Designing a minibinder against a bacterial cold-shock domain protein

The target is a bacterial protein containing a cold-shock domain, a small β-barrel that typically binds single-stranded nucleic acids. The site is a sheet of exposed aromatic side chains bordered by lysines, together with part of the target's lysine-rich tail.

Target sequence: MAEKGKVKWFSNVKGFGFLRKEGEEKDIFVHYSVIQGEGYKRLNPDEEVEFEIVQGEKGPLAQNVVRHKKPKEEGAAEAASDAKKEGKKKEAPAKK

The starting binder, a helical design of 94 residues: SEQEIEDERIIREFIRELRRELREEVQRYLKHLTIESLKIMVAFYPDLFAEDYRDYLSERLFRRLVRRLKKEAKKVLPELIEENREQLEKNANQ

Modelled complex:
Amino acid sequence: MAEKGKVKWFSNVKGFGFLRKEGEEKDIFVHYSVIQGEGYKRLNPDEEVEFEIVQGEKGPLAQNVVRHKKPKEEGAAEAASDAKKEGKKKEAPAKK
Amino acid sequence: SEQEIEDERIIREFIRELRRELREEVQRYLKHLTIESLKIMVAFYPDLFAEDYRDYLSERLFRRLVRRLKKEAKKVLPELIEENREQLEKNANQ
């Protein structure tokens, strides 16, 4: 069932955050992998989104997150701060 | 066995890193967390953390690591709540 809401906060570096369903104060966990669309997988605070809620053992999860507002003009030279990816720089401790 | 000893050393090092990173992330977003959202965040964090290292670990060690990190996160959760109780309670009254 599709729900409407807004992004409460999202860490573009760690790729997760929380959404808030329209009309409710309940926080819904969102992982970047469930964000639909092409390009960078990021969400901005207060951005309007549609999503499905799945009840997991760890709490409510968002799935199939669709952004309502997309960049229409590409002229913003901000280079679209990347959601997560500047490459993983961590290595397993034992592999060093 | 020697392999099991080395695996345990690896897991313990990852546990130290998990605790450090989790505390940092909690502090970064503390004003936006309730106890309920903190519980959810802590519950998912081990999977998020471990995934960065999947390519460096055998599947067996990866699964063991995730299991151990989840156990550790459960221990850290009450510490995080107590350390930040005043702010978390304030956030819940919003």
């Amino acid at each position: 069932m599709a729900e409407k809401g807004k992004v409460k906060w999202f860490s573009n570096v760690k790729g997760f955050g929380f959404l808030r369903k329209e009309g409710e104060e309940k926080d819904i966990f969102v992982h970047y992998s469930v964000i639909q669309g092409e390009g960078y997988k990021r969400l901005n605070p207060d951005e309007e989104v549609e999503f499905e809620i799945v009840q997991g053992e760890k709490g409510p999860l968002a799935q199939n997150v669709v952004r309502h507002k997309k960049p229409k003009e590409e002229g913003a030279a901000e280079a679209a701060s990347d959601a997560k990816k500047e490459g993983k720089k961590k290595e397993a401790p034992a592999k060093k | 066995s020697e392999q099991e000893i080395e695996d345990e050393r690896i897991i313990r090092e990852f546990i130290r890193e998990l605790r450090r990173e989790l505390r940092e992330e909690v502090q970064r977003y503390l004003k936006h967390l309730t106890i309920e959202s903190l519980k959810i965040m802590v519950a998912f964090y081990p999977d998020l953390f471990a995934e960065d290292y999947r390519d460096y670990l055998s599947e067996r060690l990866f699964r063991r690591l995730v299991r151990r990190l989840k156990k550790e996160a459960k221990k850290v959760l009450p510490e995080l709540i107590e350390e930040n109780r005043e702010q978390l309670e304030k956030n819940a009254n919003q």

All structures and binding outcomes here come from computation, and none has been measured. Each mutant is made from the working design, meaning the best so far, and compared with it.

1. Q: Do F14L, Y29H and F44N together improve predicted binding? A: No, they are roughly neutral. Binder position 14 lets go of target Ala92 and Pro93. The binder's His29 keeps target Trp9 but loses the hydrogen bond to Ser11, while its Asn44 keeps target Phe29 and Lys58 but loses Leu61. The surviving contacts may be the ones that matter more.

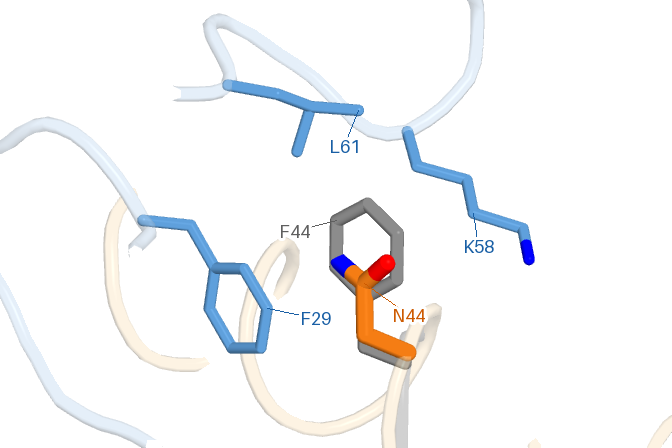
F44N beside target Phe29, Lys58 and Leu61, with the old side chain gray, the new one orange and target residues blue. Each close-up shows one of several predicted models, with close polar atoms joined by dashes; the description keeps to bonds found in a majority of the models.

2. Q: Weaker or stronger in the prediction: the binder with E25D? A: Neither. The shorter acid turns a packing contact with target Lys14 into a salt bridge, while binder Tyr29 loses its hydrogen bond to target Ser11. Gain and loss may cancel.

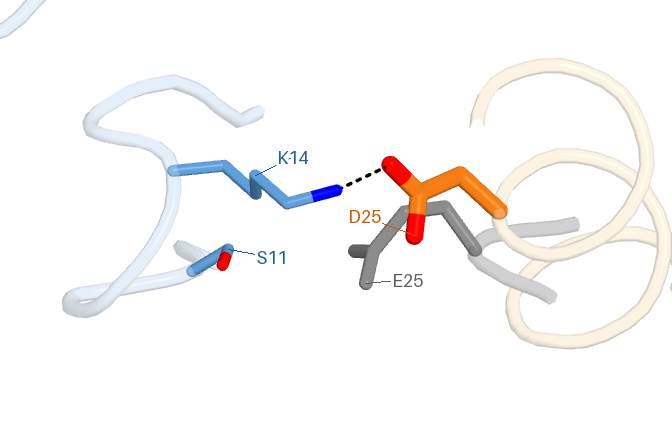
E25D with target Ser11 and Lys14.

3. Q: True or false: Q3E, F14L and H32Y weaken modelled binding. A: False; it barely shifts. Binder position 3 makes no lasting contact either way, and Leu14 holds target Pro93 but not Ala92. Like histidine, binder Tyr32 lies against target Trp9 and has a backbone hydrogen bond with Lys8. A few new contacts elsewhere bring no net benefit.

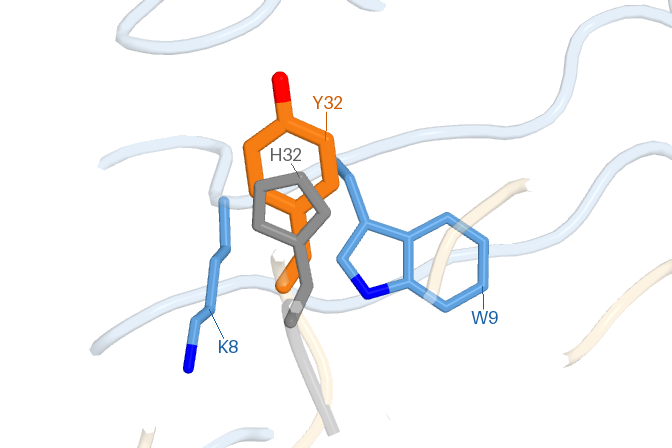
H32Y with target Lys8 and Trp9.

4. Q: How would you characterise the predicted effect of E13M, D52P and K70R? A: Unfavourable: binding suffers. The mutant cannot be placed reliably on the target. Previously, binder Glu13 touched target Pro93, binder Asp52 formed a salt bridge with target Lys88, and binder Lys70 sat near the like-charged target Lys58. Proline removes a charge and may distort helix 2, but its share of the damage is not isolated.

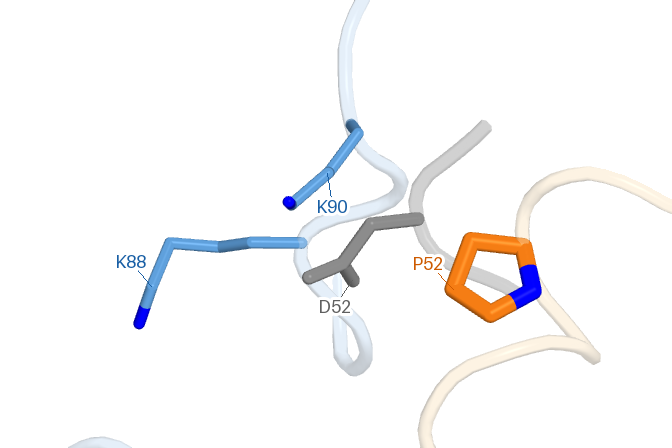
D52P with target Lys88 and Lys90.

5. Q: Is predicted binding lower or higher after Y56Q? A: Higher, and this becomes the working design. Tyr56, in binder helix 2, only grazed target Lys90 and Glu91. Glutamine hydrogen-bonds to the backbone of target Lys90 and Ala92 and rests against Glu91 and Ala92. Its amide probably suits a tail whose backbone groups are open to partners. Binder Leu33 and Met41 also gain contact with target Trp9.

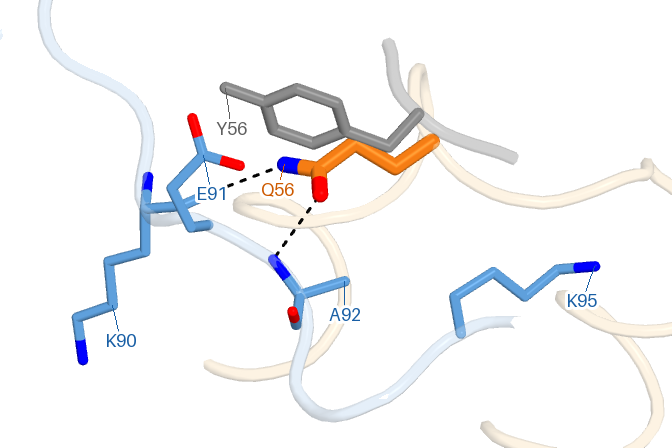
Y56Q with target Lys90, Glu91, Ala92 and Lys95.

6. Q: Does S37I improve computed binding? A: No, it makes binding far worse. The small Ser37 of binder helix 2 sits against target Phe18 and Asp27, and with isoleucine no dependable complex emerges. A larger, wholly nonpolar group may fit poorly beside that acid.

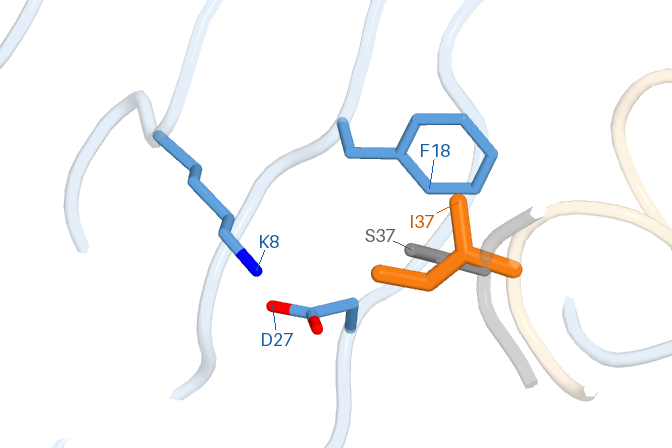
S37I with target Lys8, Phe18 and Asp27.

7. Q: Weaker or stronger, as modelled: the binder with S37W, F44R and Q56E? A: Much weaker, and its position on the target is uncertain. Tryptophan may crowd target Phe18 and Asp27, arginine brings positive charge toward target Lys58, and glutamate cannot donate hydrogen bonds to the tail's backbone. Any of these could contribute.

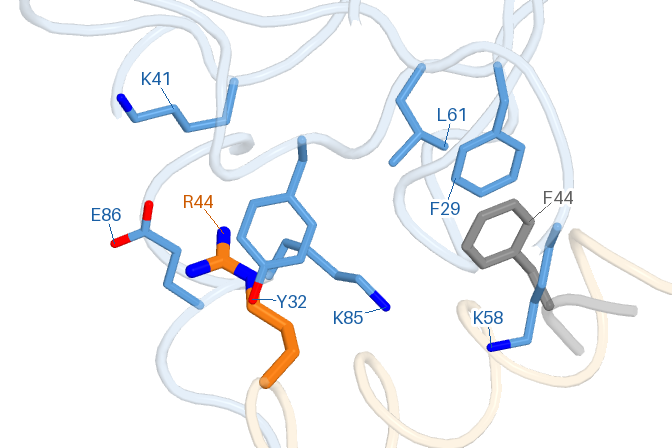
F44R, laid onto the earlier design's pose, with target Phe29, Lys58, Leu61 and surrounding residues.

8. Q: True or false: I40D is predicted to make a weaker binder. A: True, far weaker. Ile40, in binder helix 2, covers target Phe18 and Phe29, whereas the mutant finds no convincing fit. Burying a carboxylate against these rings would probably strip away its water with little in return.

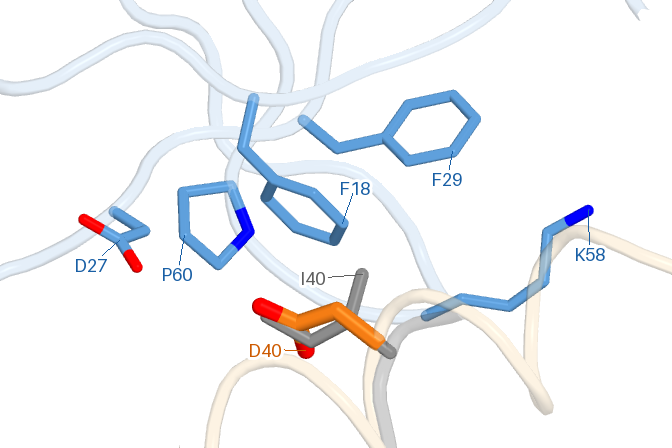
I40D with target Phe18, Asp27, Phe29, Lys58 and Pro60.

9. Q: What is the computed effect of E6W, E25Q and A43Y? A: Very unfavourable: binding suffers greatly. Binder Glu6 brushed target Lys96, binder Glu25 met target Lys14, and binder Ala43 met target Lys58. Losing acids near lysines or adding bulk at position 43 could hurt, but there is no trustworthy structure of this complex to tell us.

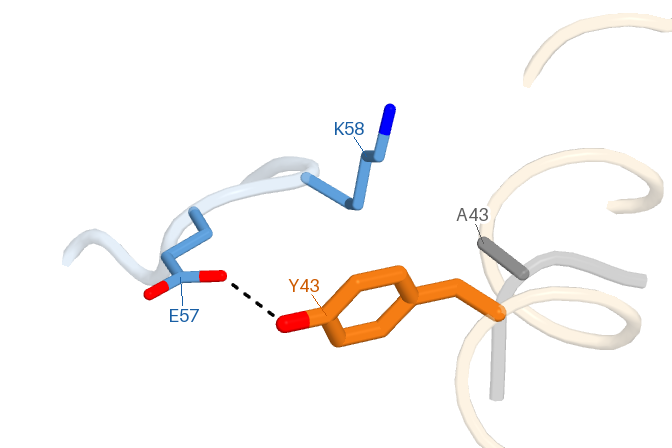
A43Y with target Glu57 and Lys58.

10. Q: Is expected binding lower or higher after F44H? A: Higher, so the replacement joins Y56Q in the working design. In binder helix 2, histidine keeps phenylalanine's contacts with target Phe29 and Lys58 but drops Leu61. A more polar ring may suit this border between aromatic and charged surface, though the contacts alone do not explain the gain.

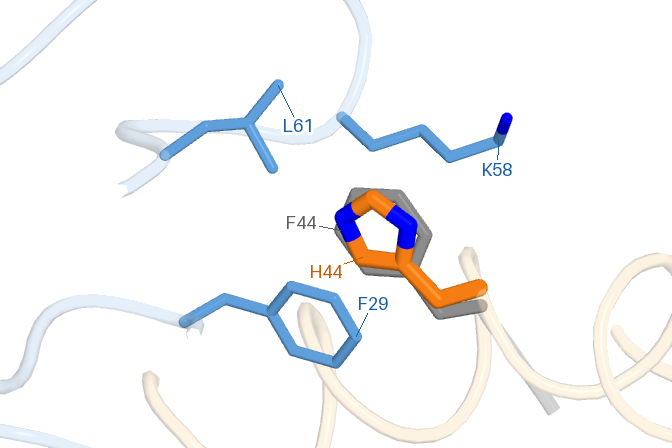
F44H with target Phe29, Lys58 and Leu61.

11. Q: Does H44Q improve predicted binding? A: No, it makes binding much worse. Glutamine touches target Phe29 and Leu61 but leaves Lys58, which also loses its salt bridge with binder Asp47. Phenylalanine, histidine and asparagine all reached both Phe29 and Lys58, so spanning that pair may be what counts.

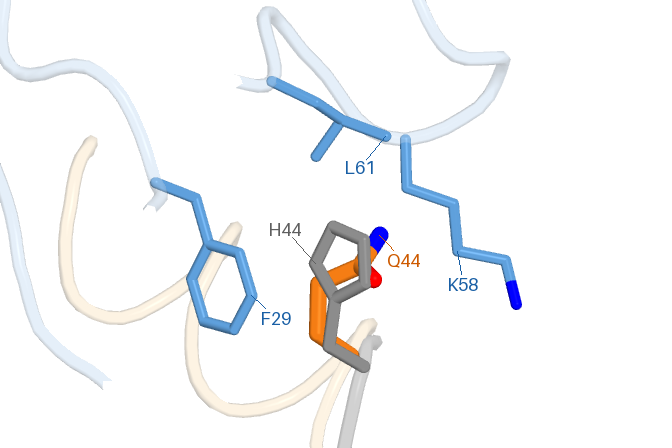
H44Q with target Phe29, Lys58 and Leu61.

12. Q: Weaker or stronger in the prediction: the binder with Y29L, H32E and I40L? A: Far weaker, with no reliable bound arrangement. The binder gives up two rings, Tyr29 and His32, that lay against target Trp9, and reshapes the side chain over target Phe18 and Phe29. We cannot separate these effects.

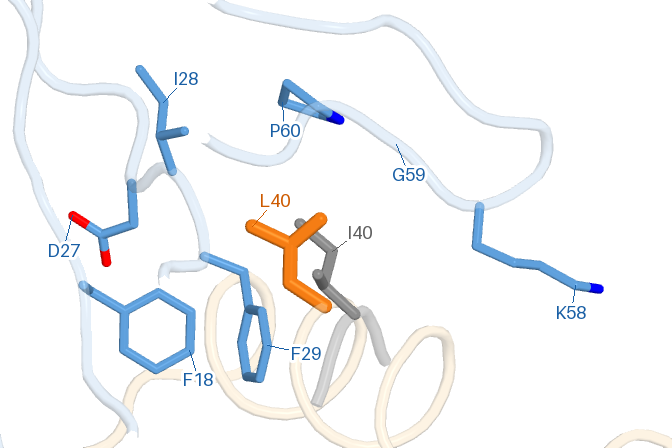
I40L with target Phe18, Phe29 and neighbouring residues.

13. Q: True or false: Y29D weakens computed binding. A: True, and by a lot. Tyrosine, in binder helix 1, contacted target Trp9 and Ser11. Aspartate keeps only Trp9, and binder Met41 loses target Phe18. Histidine also lacked Ser11 in mutant 1 yet was tolerated, so the likelier problem is trading a ring for a charge beside tryptophan.

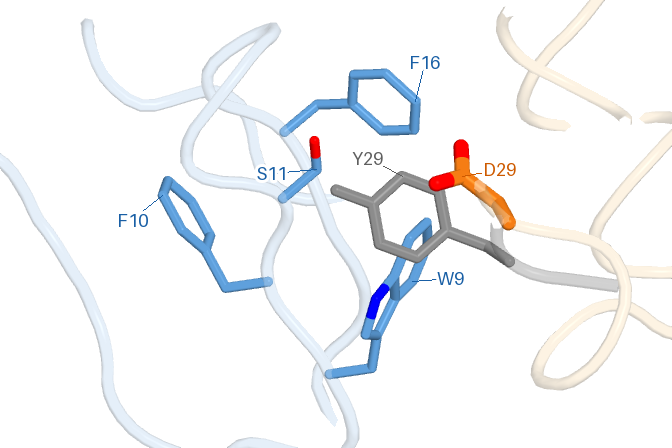
Y29D with target Trp9, Phe10, Ser11 and Phe16.

14. Q: How would you characterise the modelled effect of S37T? A: Neutral: binding is essentially unaltered. Serine here touches only target Phe18, while threonine also reaches Asp27 and hydrogen-bonds to it. Threonine branches as isoleucine does, so its smaller size or its hydroxyl probably explains why it is tolerated.

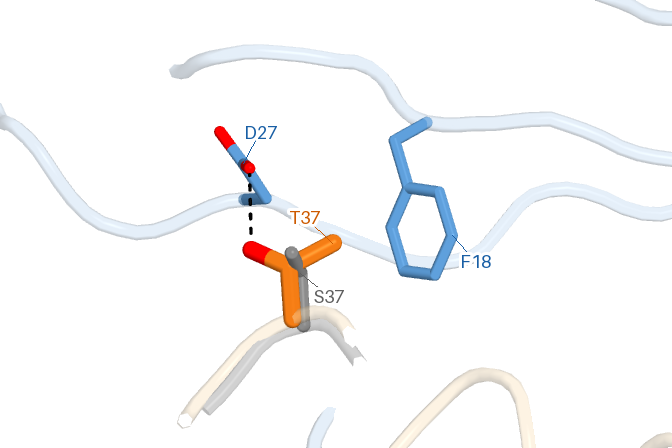
S37T with target Phe18 and Asp27.

15. Q: Is predicted binding lower or higher after L33Y? A: Lower. This binder loop position touches target Trp9 either way, but contacts shift elsewhere. Binder Met41 loses target Phe18, binder Leu48 moves from target Phe16 to Phe29, and binder Glu25 moves from target Lys14 to Phe16. The larger ring may disturb the fit across the sheet.

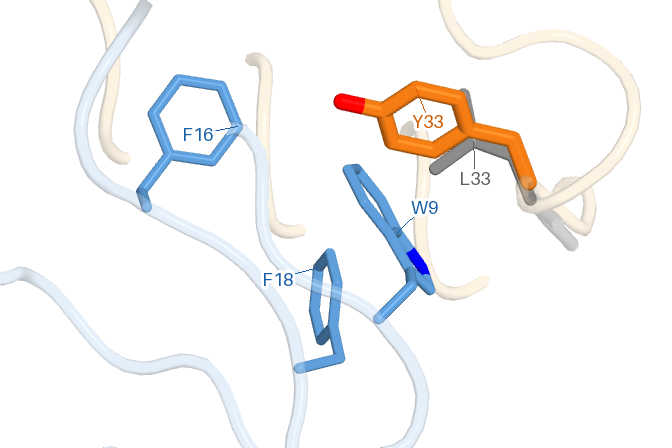
L33Y with target Trp9, Phe16 and Phe18.

16. Q: Does F14L alone improve expected binding? A: No, it is roughly neutral. Leucine keeps target Pro93 and loses Ala92, while binder Ile10 and Glu13 release target Ala94. As mutants 1 and 3 suggested, this part of helix 1 seems forgiving.

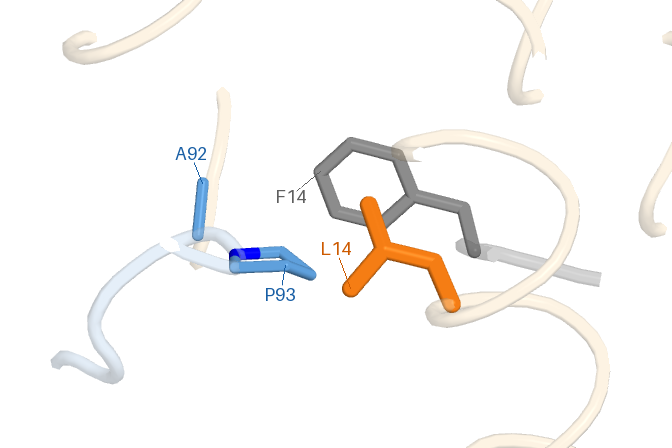
F14L with target Ala92 and Pro93.

17. Q: Weaker or stronger, as computed: the binder with E25D, A43G and L48I? A: Stronger, and all three enter the working design. Where leucine touched only target Phe16, binder Ile48 reaches Phe16, Phe29 and His31. Binder Asp25 forms a salt bridge with target Lys14, which also gains a hydrogen bond with binder Tyr45. Binder Gly43 mostly withdraws from target Lys58. Fuller coverage of the aromatic patch is a plausible cause, but the credit belongs to the set.

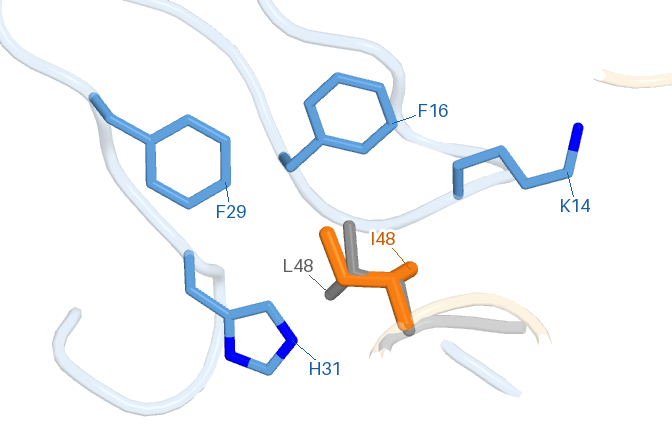
L48I with target Lys14, Phe16, Phe29 and His31.

18. Q: True or false: D7E, H32Y and G43A weaken predicted binding. A: False; it hardly moves. Binder position 7 stays off the interface, and Tyr32 keeps histidine's contacts while adding packing against target Lys8. Binder Ala43 regains target Lys58, and binder His44 loses target Leu61, which it reaches in the working design. Glycine at position 43 therefore looks dispensable.

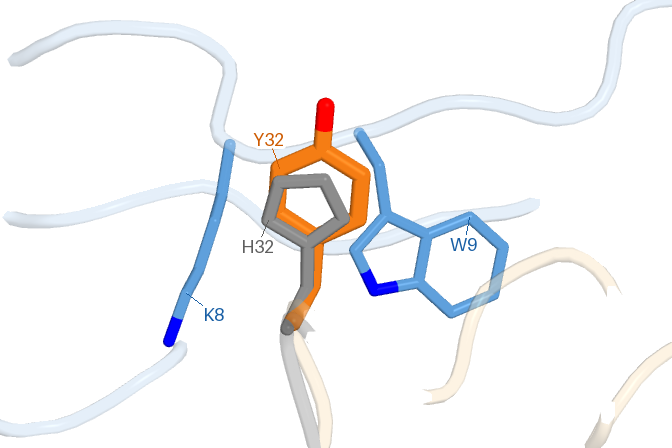
H32Y with target Lys8 and Trp9.

19. Q: What is the modelled effect of D47E? A: Neutral: binding stays about the same. Asp47, in binder helix 2, has no lasting target contact in the working design, and the longer glutamate only skims target Lys58. Binder His44 again loses target Leu61 at no evident cost.

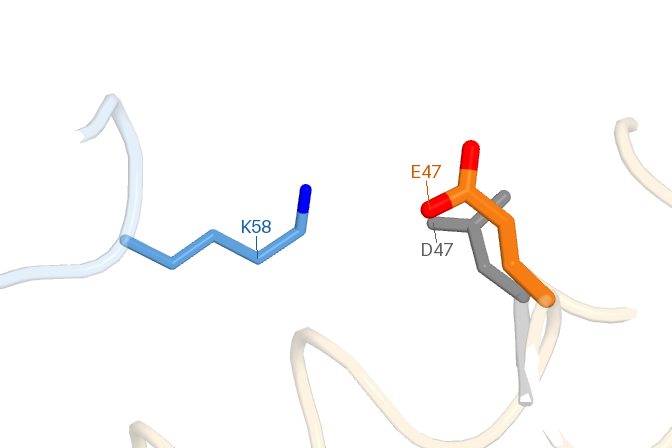
D47E with target Lys58.

The best design overall is mutant 17, which carries E25D, A43G, F44H, L48I and Y56Q. It is predicted to bind far better than the start, and its interface is modelled with confidence.

Final sequence: SEQEIEDERIIREFIRELRRELREDVQRYLKHLTIESLKIMVGHYPDIFAEDYRDQLSERLFRRLVRRLKKEAKKVLPELIEENREQLEKNANQ

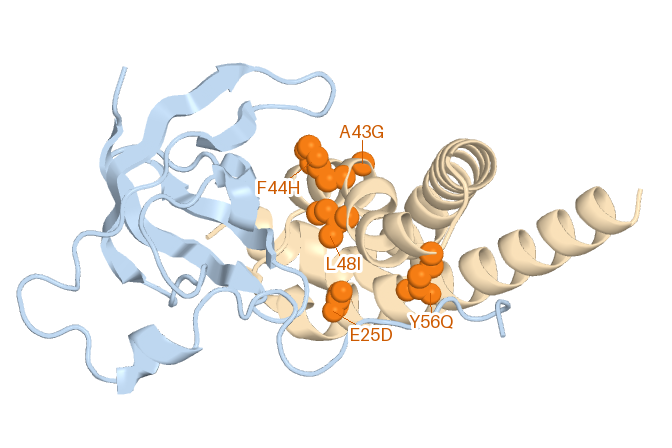
The final complex, with the target pale blue, the binder pale orange and side chains that differ from the start as orange spheres.

What, then, does this target want? The predictions favour nonpolar side chains at binder positions 40, 41 and 48, covering target Phe16, Phe18 and Phe29, and rings at binder positions 29 and 32 beside target Trp9. Around that core, they favour histidine at 44 against target Phe29 and Lys58, a small hydroxyl-bearing residue at 37, and glutamine at 56 to hydrogen-bond with the tail's backbone. Binder acids at 21 and 25 pair with target Lys14, while positions 14 and 47 tolerate conservative replacements.

The predictions argue against aspartate at binder position 29 or 40, isoleucine at 37, tyrosine at 33 and glutamine at 44. Proline within helix 2 and a bulky ring at 43 are also suspect, although each appears only alongside other replacements.